# A minibinder and the strands of a bacterial domain, mutation by mutation

A phenylalanine sits on a strand of the target, within reach of several side chains from a single binder helix. The target is a bacterial gamma-butyrobetaine hydroxylase-like N-terminal domain-containing protein, and its partner is an 83-residue minibinder. Every structure and outcome here is a computed prediction, not a laboratory measurement.

Target sequence: MPLMPQKLDFINPFDFKILWNDSHESVYHSRNVRLECPCAKCVNEFTREKMLDPDSIAMDVHPIKLDYVGRYALLIKWSDSHDTGYYTFDHLRTLCECEHCKKPA

Starting binder: SARELKRRHFAEVKKRLGVDFSEKEKRRIYYAGVFEMMNYLAKRLIEYGGDSPKSRESDEEFYRIFAKFILKQAKKKLRKRNQ

Predicted structure:
């Protein structure tokens, strides 16, 4: 079964949760998600090197718009006007900050 | 941008109603509005499975709803001032 969100809630403007269709609940700090933007402006598509300077991203960066892209990704528009980031659901799942996912393997 | 949204809507409220918010109040009101709006959009996204607001028109709808929220807060401040 493809990974899909069942519920998305903002705890505050800077943190949100996704309940997945496998019953896992992911927790995210929005700035960390912004820092992991996979688009071609943030990551070199050929070398996979991050081109985004973390110090250029405000500490209070936050989402201002959400859309789905097909049935496989979330498009997030950010308060810094960045809107080219398509986060696949699989990618978002790897970014989960819940207590279980935060622990080293 | 979020900075332009803040400046424009708070300036409009000052012009029309004579209500001037402190910078701390503006920040608090902005994030309360973002919080409410993002939860609204998130709920619709889940319920309609990607039947979300369109690009430019959804930007305008976001700003219009946010303007109404700021206006509501200004009217609330006016009532407290008149007590």
């Amino acid at each position: 079964m493809p990974l899909m969100p069942q519920k998305l809630d903002f705890i505050n403007p800077f943190d949100f949760k996704i309940l997945w269709n496998d019953s896992h609940e992911s927790v995210y700090h929005s700035r960390n998600v912004r820092l992991e933007c996979p688009c071609a402006k943030c990551v070199n598509e050929f070398t996979r090197e991050k081109m985004l300077d973390p110090d250029s991203i405000a500490m209070d960066v936050h989402p201002i718009k959400l859309d789905y892209v097909g049935r496989y990704a979330l498009l997030i528009k950010w308060s810094d006007s960045h809107d080219t980031g398509y986060y696949t659901f699989d990618h978002l799942r790897t970014l989960c900050e819940c207590e279980h996912c935060k622990k080293p393997a | 941008s979020a900075r332009e949204l803040k400046r424009r809507h708070f300036a409009e409220v000052k012009k029309r109603l004579g209500v001037d918010f402190s910078e701390k109040e503006k920040r608090r009101i902005y994030y309360a509005g973002v919080f409410e709006m993002m939860n609204y959009l998130a709920k619709r996204l889940i319920e309609y499975g990607g039947d979300s607001p369109k690009s430019r028109e959804s930007d305008e709808e976001f700003y219009r709803i946010f303007a109404k929220f700021i206006l509501k807060q200004a009217k609330k401040k006016l009532r407290k001032r008149n007590q």

That phenylalanine, Phe10, meets Phe35, Met38 and Asn39 on the binder's second helix. Earlier in the helix, Tyr30 and Tyr31 lie against target His62, while farther along, Leu45 reaches target Tyr68. Each step is compared with the template, meaning the best design so far.

## Step 1: Val34Asn and Phe35Tyr

The predicted binding call for Val34Asn with Phe35Tyr is no real change. Binder position 34 trades a nonpolar contact with target His62 for a hydrogen bond to the backbone of target Pro63. The tyrosine covers target Phe10 through Pro13, as the phenylalanine does, so the aromatic contact seems preserved. Neither mutation is kept.

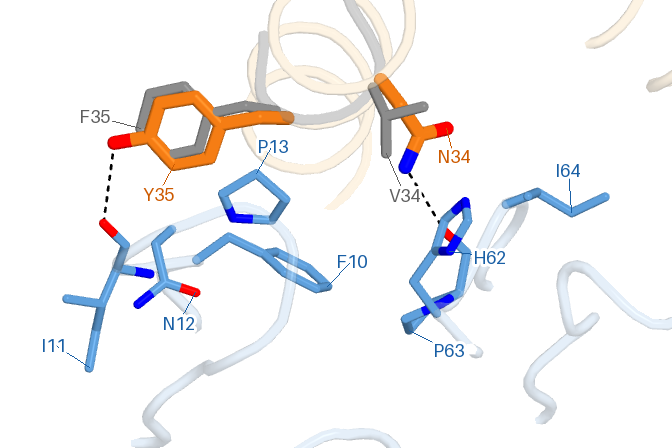
Val34Asn and Phe35Tyr near target Phe10, His62 and Pro63, with old side chains gray, new ones orange and target residues blue. In every panel, a dashed line is a polar contact in that particular model; the description keeps to bonds found in a majority of the models.

## Step 2: Tyr30His

Tyr30His versus the template: the advantage in predicted binding goes to the template. Binder Tyr30 both hydrogen-bonds to target His62 and rests against it. Histidine keeps the bond but loses the packing, which suggests that the larger ring's surface matters. Tyr30 stays.

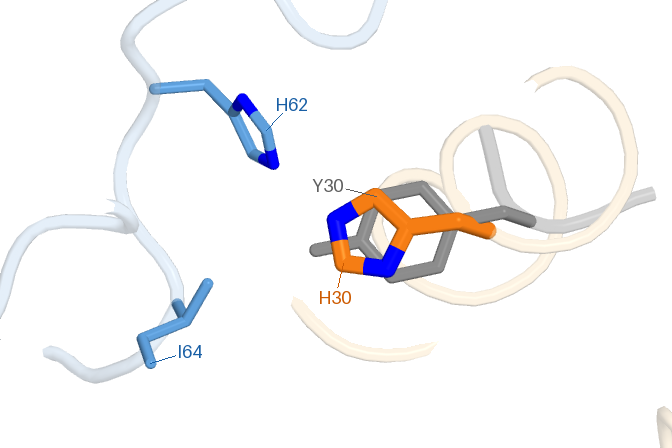
Tyr30His beside target His62 and Ile64.

## Step 3: Ile46Val

The Ile46Val variant's modelled binding roughly parallels the template's. Binder Ile46, late in the second helix, spans target Pro5 through Leu8, whereas the shorter valine reaches only Gln6 and Lys7. A salt bridge also appears between binder Asp51 and target Arg71. The trimming seems tolerated, but it is not carried forward.

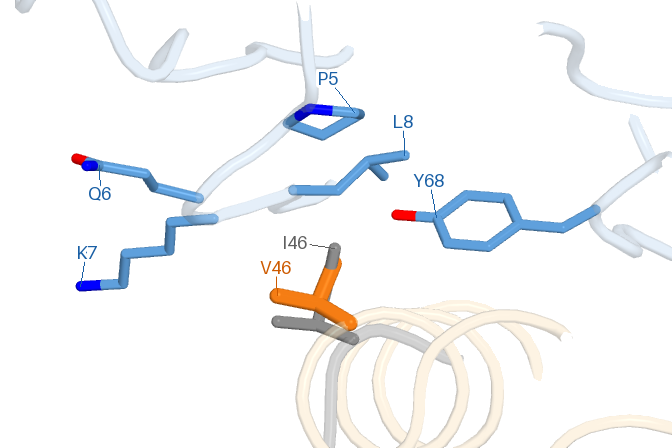
Ile46Val with target Pro5, Gln6, Lys7 and Leu8.

## Step 4: Met38Phe and Leu45Tyr

Here is the call for Met38Phe with Leu45Tyr: predicted binding is sharply down. In the template, Met38 nestles between target Phe10 and the stretch from Pro63 to Leu66, and Leu45 meets target Asp67 and Tyr68. The variant cannot be placed reliably on the target. Rigid rings may fit poorly where aliphatic chains sit, but neither mutation can be blamed alone, and both are dropped.

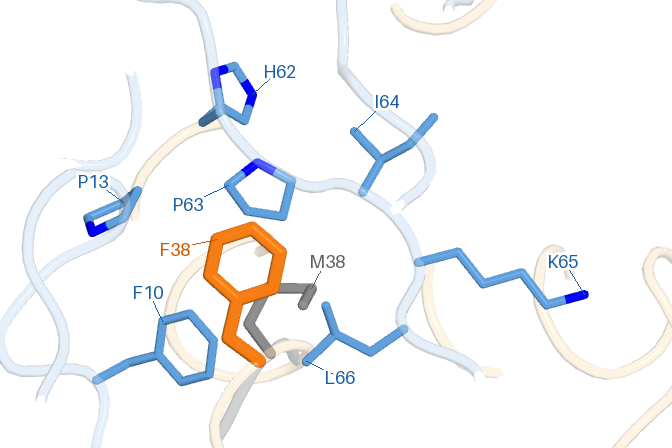
Met38Phe among target Phe10 and Pro63 through Leu66.

## Step 5: Tyr30Arg

One would expect the Tyr30Arg variant to bind far more weakly than the template. No dependable arrangement of the complex emerges, so the arginine's contacts are unknown. Together with the histidine result, this suggests that target His62 favors a broad aromatic neighbor, and that hydrogen-bonding ability is not enough. Tyr30 remains.

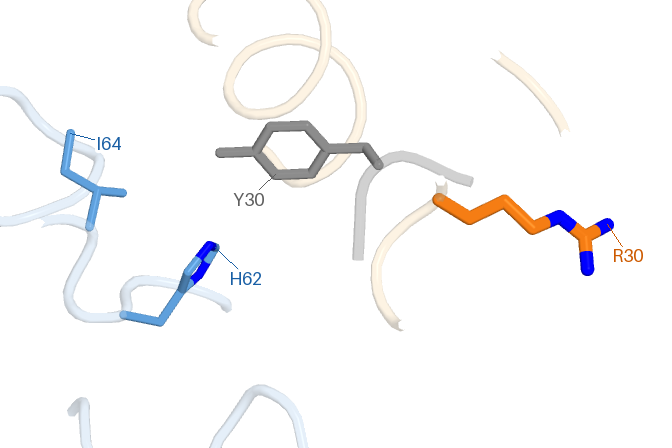
Tyr30Arg near target His62 and Ile64.

## Step 6: Met38Arg

The computed binding call for Met38Arg is a large loss, and the binder's placement becomes uncertain. Methionine's neighbors on the target include the nonpolar Phe10, Ile64 and Leu66. Arginine is also long and flexible, but burying its charge among them would probably be costly. This single mutation shows that position 38 is sensitive in its own right, and it is discarded.

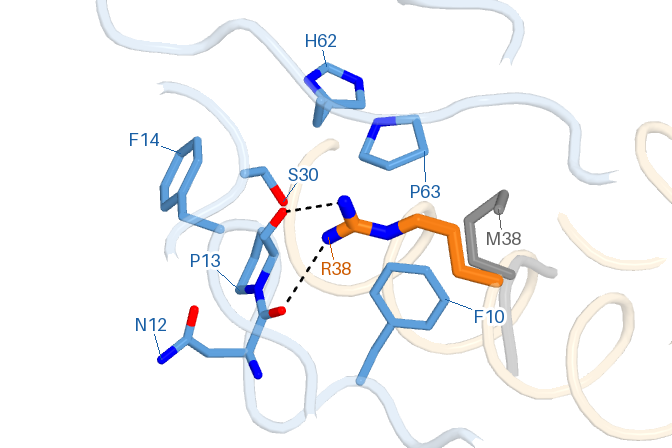
Met38Arg with target Phe10, Pro13, His62 and Pro63.

## Step 7: Met38Asp and Ala42Ile

Met38Asp with Ala42Ile versus the template: a wide advantage in predicted binding to the template, which stays. The variant has no trustworthy bound structure. Aspartate would put a short, charged group in methionine's nonpolar surroundings, while isoleucine adds bulk where binder Ala42 touches target Leu8. Either could account for the loss.

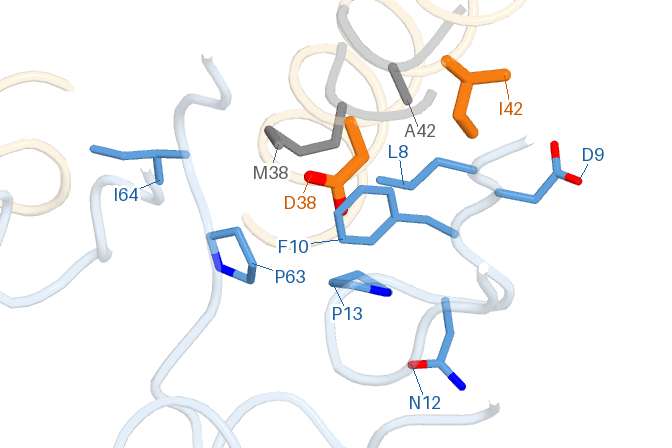
Met38Asp and Ala42Ile, laid onto the earlier design's pose, near target Leu8, Phe10 and Ile64.

## Step 8: Tyr31Phe and Met38Phe

The variant with Tyr31Phe and Met38Phe greatly underperforms the template in modelled binding. Binder Tyr31 lies against target Pro13, Phe14 and His62 and hydrogen-bonds to target Asp60; phenylalanine lacks its hydroxyl. The variant's own contacts cannot be read with confidence. Met38Phe is shared with step 4, making it a suspect, though neither step isolates it. The pair is set aside.

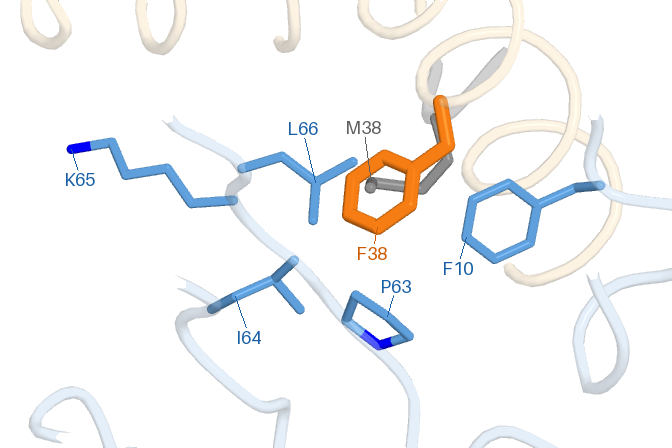
Met38Phe beside target Phe10, Ile64 and Leu66.

## Step 9: Gly50Pro

Here is the call for Gly50Pro: predicted binding is up. Binder Gly50, in the loop after the second helix, only grazes target Tyr68, whereas proline presses against target Met4, Tyr68 and Arg71. Binder Leu45 gains contact with target Leu66 and a backbone hydrogen bond to target Tyr68, and binder Asp51 pairs with target Arg71. Proline plausibly adds nonpolar surface while stiffening the loop. This variant becomes the template.

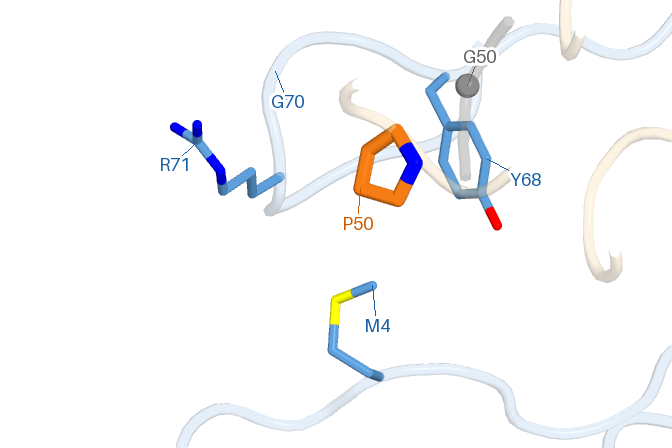
Gly50Pro with target Met4, Tyr68 and Arg71.

## Step 10: Asp51Tyr

One would expect the Asp51Tyr variant to bind about as tightly as the template. This binder loop position gives up its salt bridge to target Arg71 and lays a ring against that arginine instead. The interactions may be of similar worth, or neither may contribute much. The template keeps Asp51.

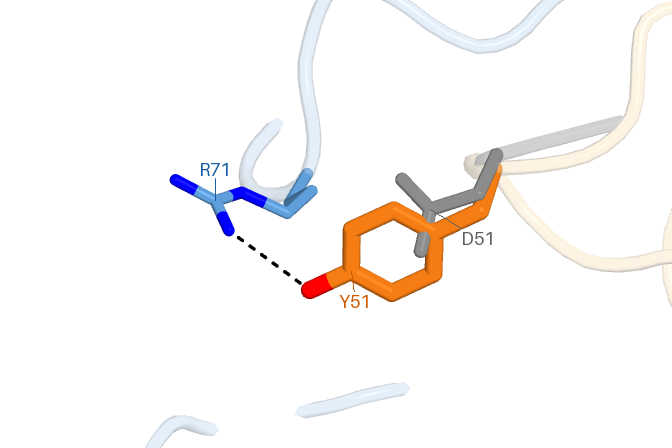
Asp51Tyr beside target Arg71.

## Step 11: Phe35Asp and Met38Trp

The predicted binding call for Phe35Asp with Met38Trp is a heavy loss, with no reliable placement on the target. Both original side chains touch target Phe10. Aspartate removes the ring that covers target Phe10 through Pro13, and tryptophan may be too bulky for methionine's space. Their effects cannot be separated, and neither is kept.

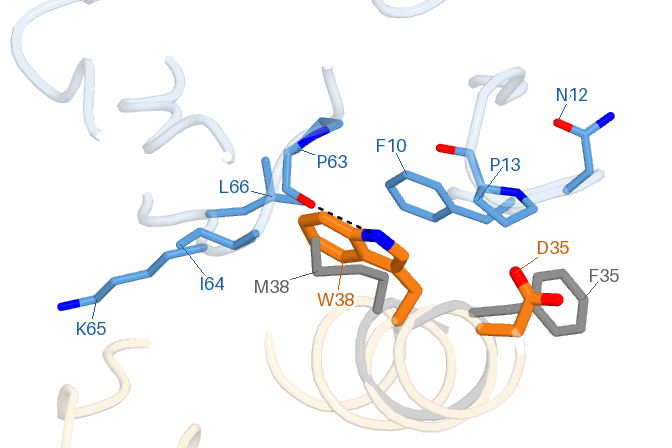
Phe35Asp and Met38Trp near target Phe10, Pro13 and Ile64.

## Step 12: Asn39Ser and Leu41Gln

Asn39Ser with Leu41Gln versus the template: a large advantage in predicted binding to the variant. On the binder's second helix, Leu41 merely brushes target Ile64 and Lys65. Glutamine rests against Lys65 and hydrogen-bonds to the backbone of target Ile64 and Leu66. Its amide can both donate and accept, which suits an exposed strand edge. Serine, meanwhile, loses Asn39's bond to the backbone of target Phe10 and hardly reaches that residue.

Elsewhere, binder Ser1, Ala2 and Arg56 gain hydrogen bonds to target Ser81, Ser79 and Tyr68, respectively, and binder Met38 loses touch with target Lys65. The glutamine's bonds are a tempting explanation, but the credit belongs to the pair. Both enter the template.

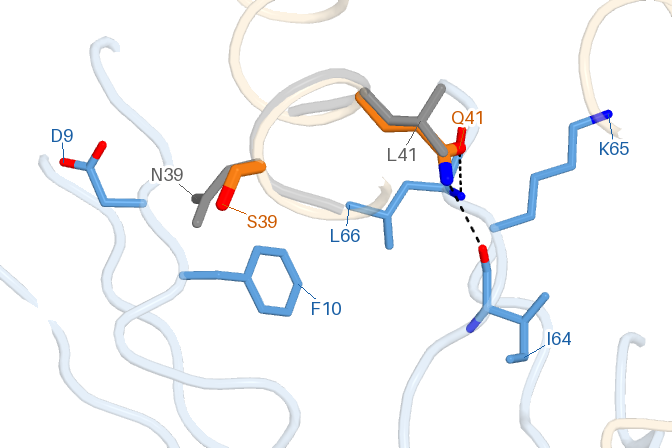
Asn39Ser and Leu41Gln with target Phe10, Ile64, Lys65 and Leu66.

## Step 13: Ala42Ile

The Ala42Ile variant's computed binding falls far short of the template's. Either side chain touches target Leu8 and Phe10, but with isoleucine, binder Phe35 loses target Ile11 and Pro13, and binder Ile46 loses target Pro5. The branched side chain probably wedges the helix away, and a salt bridge gained between binder Asp59 and target Lys77 does not compensate. Ala42 stays.

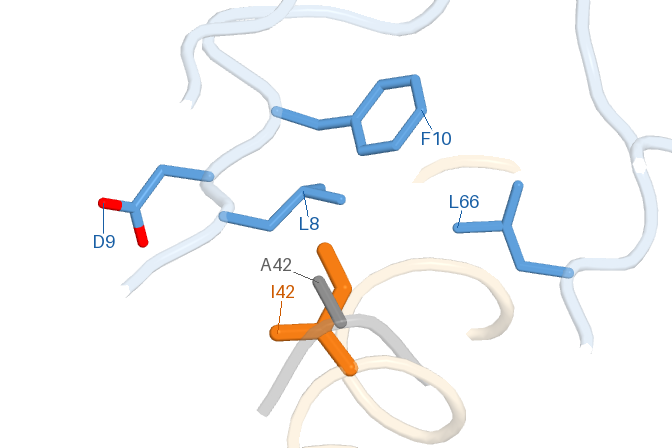
Ala42Ile near target Leu8, Phe10 and Leu66.

## Step 14: Glu57Leu

Here is the call for Glu57Leu: modelled binding is up. This binder loop residue hydrogen-bonds to target Lys65 through its own backbone both before and after, so the contacts do not explain the gain. Leu57 joins the template.

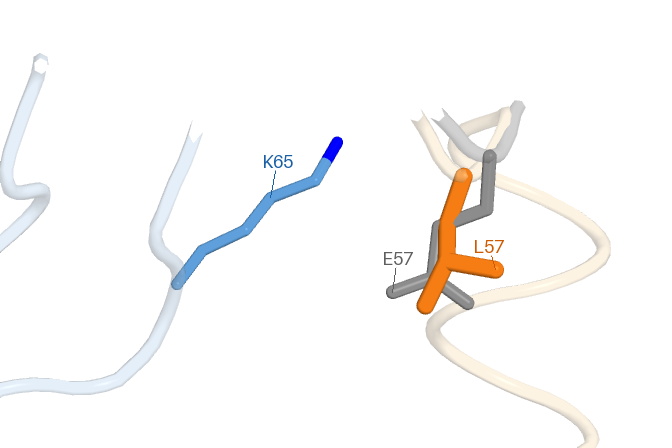
Glu57Leu beside target Lys65.

## Step 15: Tyr31Gly

One would expect the Tyr31Gly variant to bind more weakly than the template. The ring's packing and its bond to target Asp60 vanish, leaving a faint contact with target Pro13. Binder Tyr30 also loses its bond to target His62, and the bonds at the binder's N-terminus rearrange. Lost surface is a likely cause, perhaps compounded by glycine's tendency to loosen helices. Tyr31 is retained.

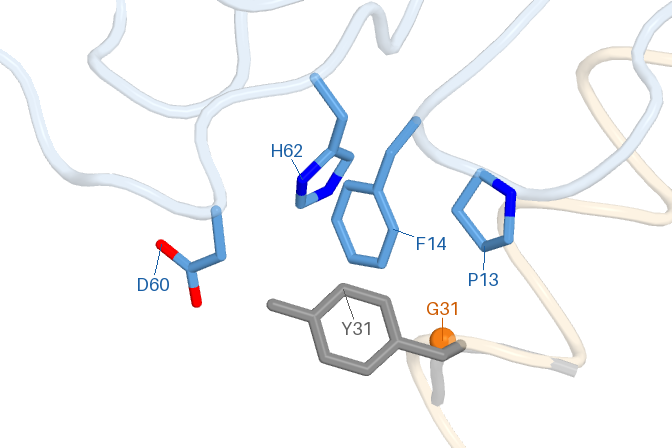
Tyr31Gly with target Pro13, Phe14, Asp60 and His62.

## Step 16: Ala2Thr and Asp51Ala

The predicted binding call for Ala2Thr with Asp51Ala is essentially no change. In the binder's first helix, threonine, like alanine, touches target Ser79 and bonds to its backbone. Binder Ala51 gives up the salt bridge to target Arg71, which, alongside step 10, suggests that the bridge is dispensable. The template is unchanged.

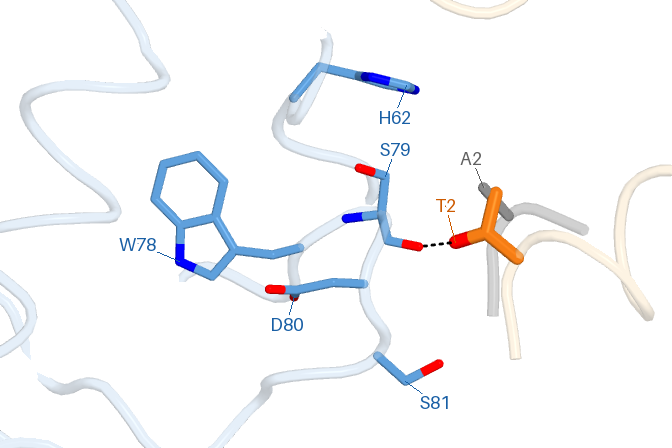
Ala2Thr near target Ser79 and Ser81.

## Step 17: Phe35Ile and Ile46Trp

Phe35Ile with Ile46Trp versus the template: predicted binding strongly favors the template. Binder Ile35 keeps target Asn12 and Pro13 but loses Phe10 and Ile11. Binder Trp46 touches target Gln6 and bonds to its backbone, yet loses Pro5, Lys7 and Leu8. Thinner packing at either position could explain the result, and both mutations are dropped.

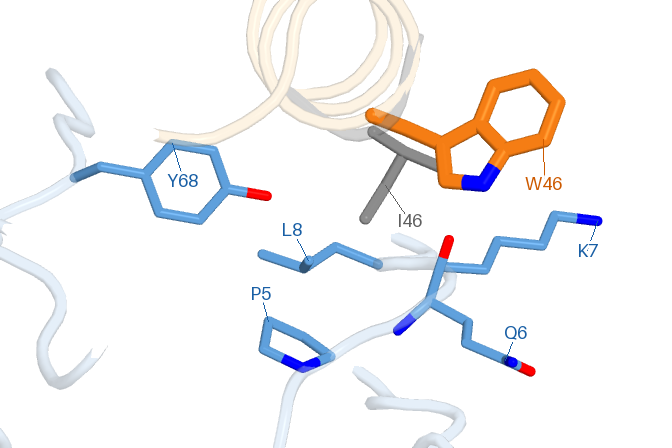
Ile46Trp with target Pro5 through Leu8 and Tyr68.

## The resulting design

The best design carries Asn39Ser, Leu41Gln, Gly50Pro and Glu57Leu. It is predicted to bind far better than the start, and its interface is modelled with confidence.

Its sequence: SARELKRRHFAEVKKRLGVDFSEKEKRRIYYAGVFEMMSYQAKRLIEYGPDSPKSRLSDEEFYRIFAKFILKQAKKKLRKRNQ

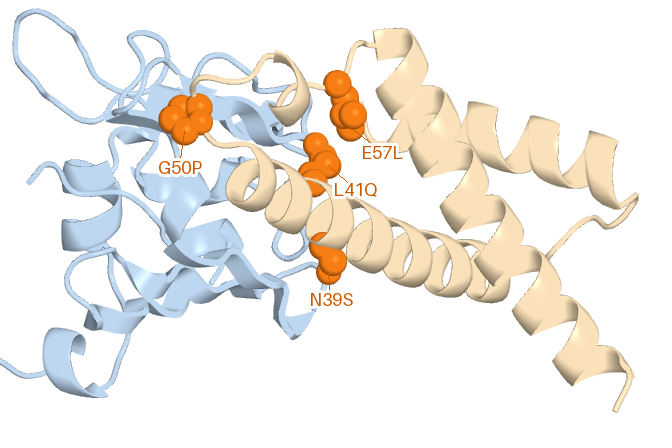
The whole complex, with the target pale blue, the binder pale orange and side chains that differ from the start as orange spheres.

## What this target wants from a binder

The predictions favor a closely seated helix around target Phe10, with an aromatic ring at binder position 35, flexible methionine at 38 and small alanine at 42. Tyrosines at binder positions 30 and 31 suit the region around target His62, and a medium aliphatic side chain at 46 suits target Gln6 and Lys7.

Around that core, they favor binder Gln41 facing the backbone of target Ile64 and Leu66, a change tested only together with Ser39. They also favor binder Pro50 against target Met4, Tyr68 and Arg71 and, for unclear reasons, binder Leu57. Binder position 51 is permissive.

The changes to avoid in the binder are added bulk at 42, loss of the tyrosine rings at 30 and 31, and charge or large rings at 38. Every variant lacking Met38 is predicted to bind far more weakly, although only arginine is tested there alone.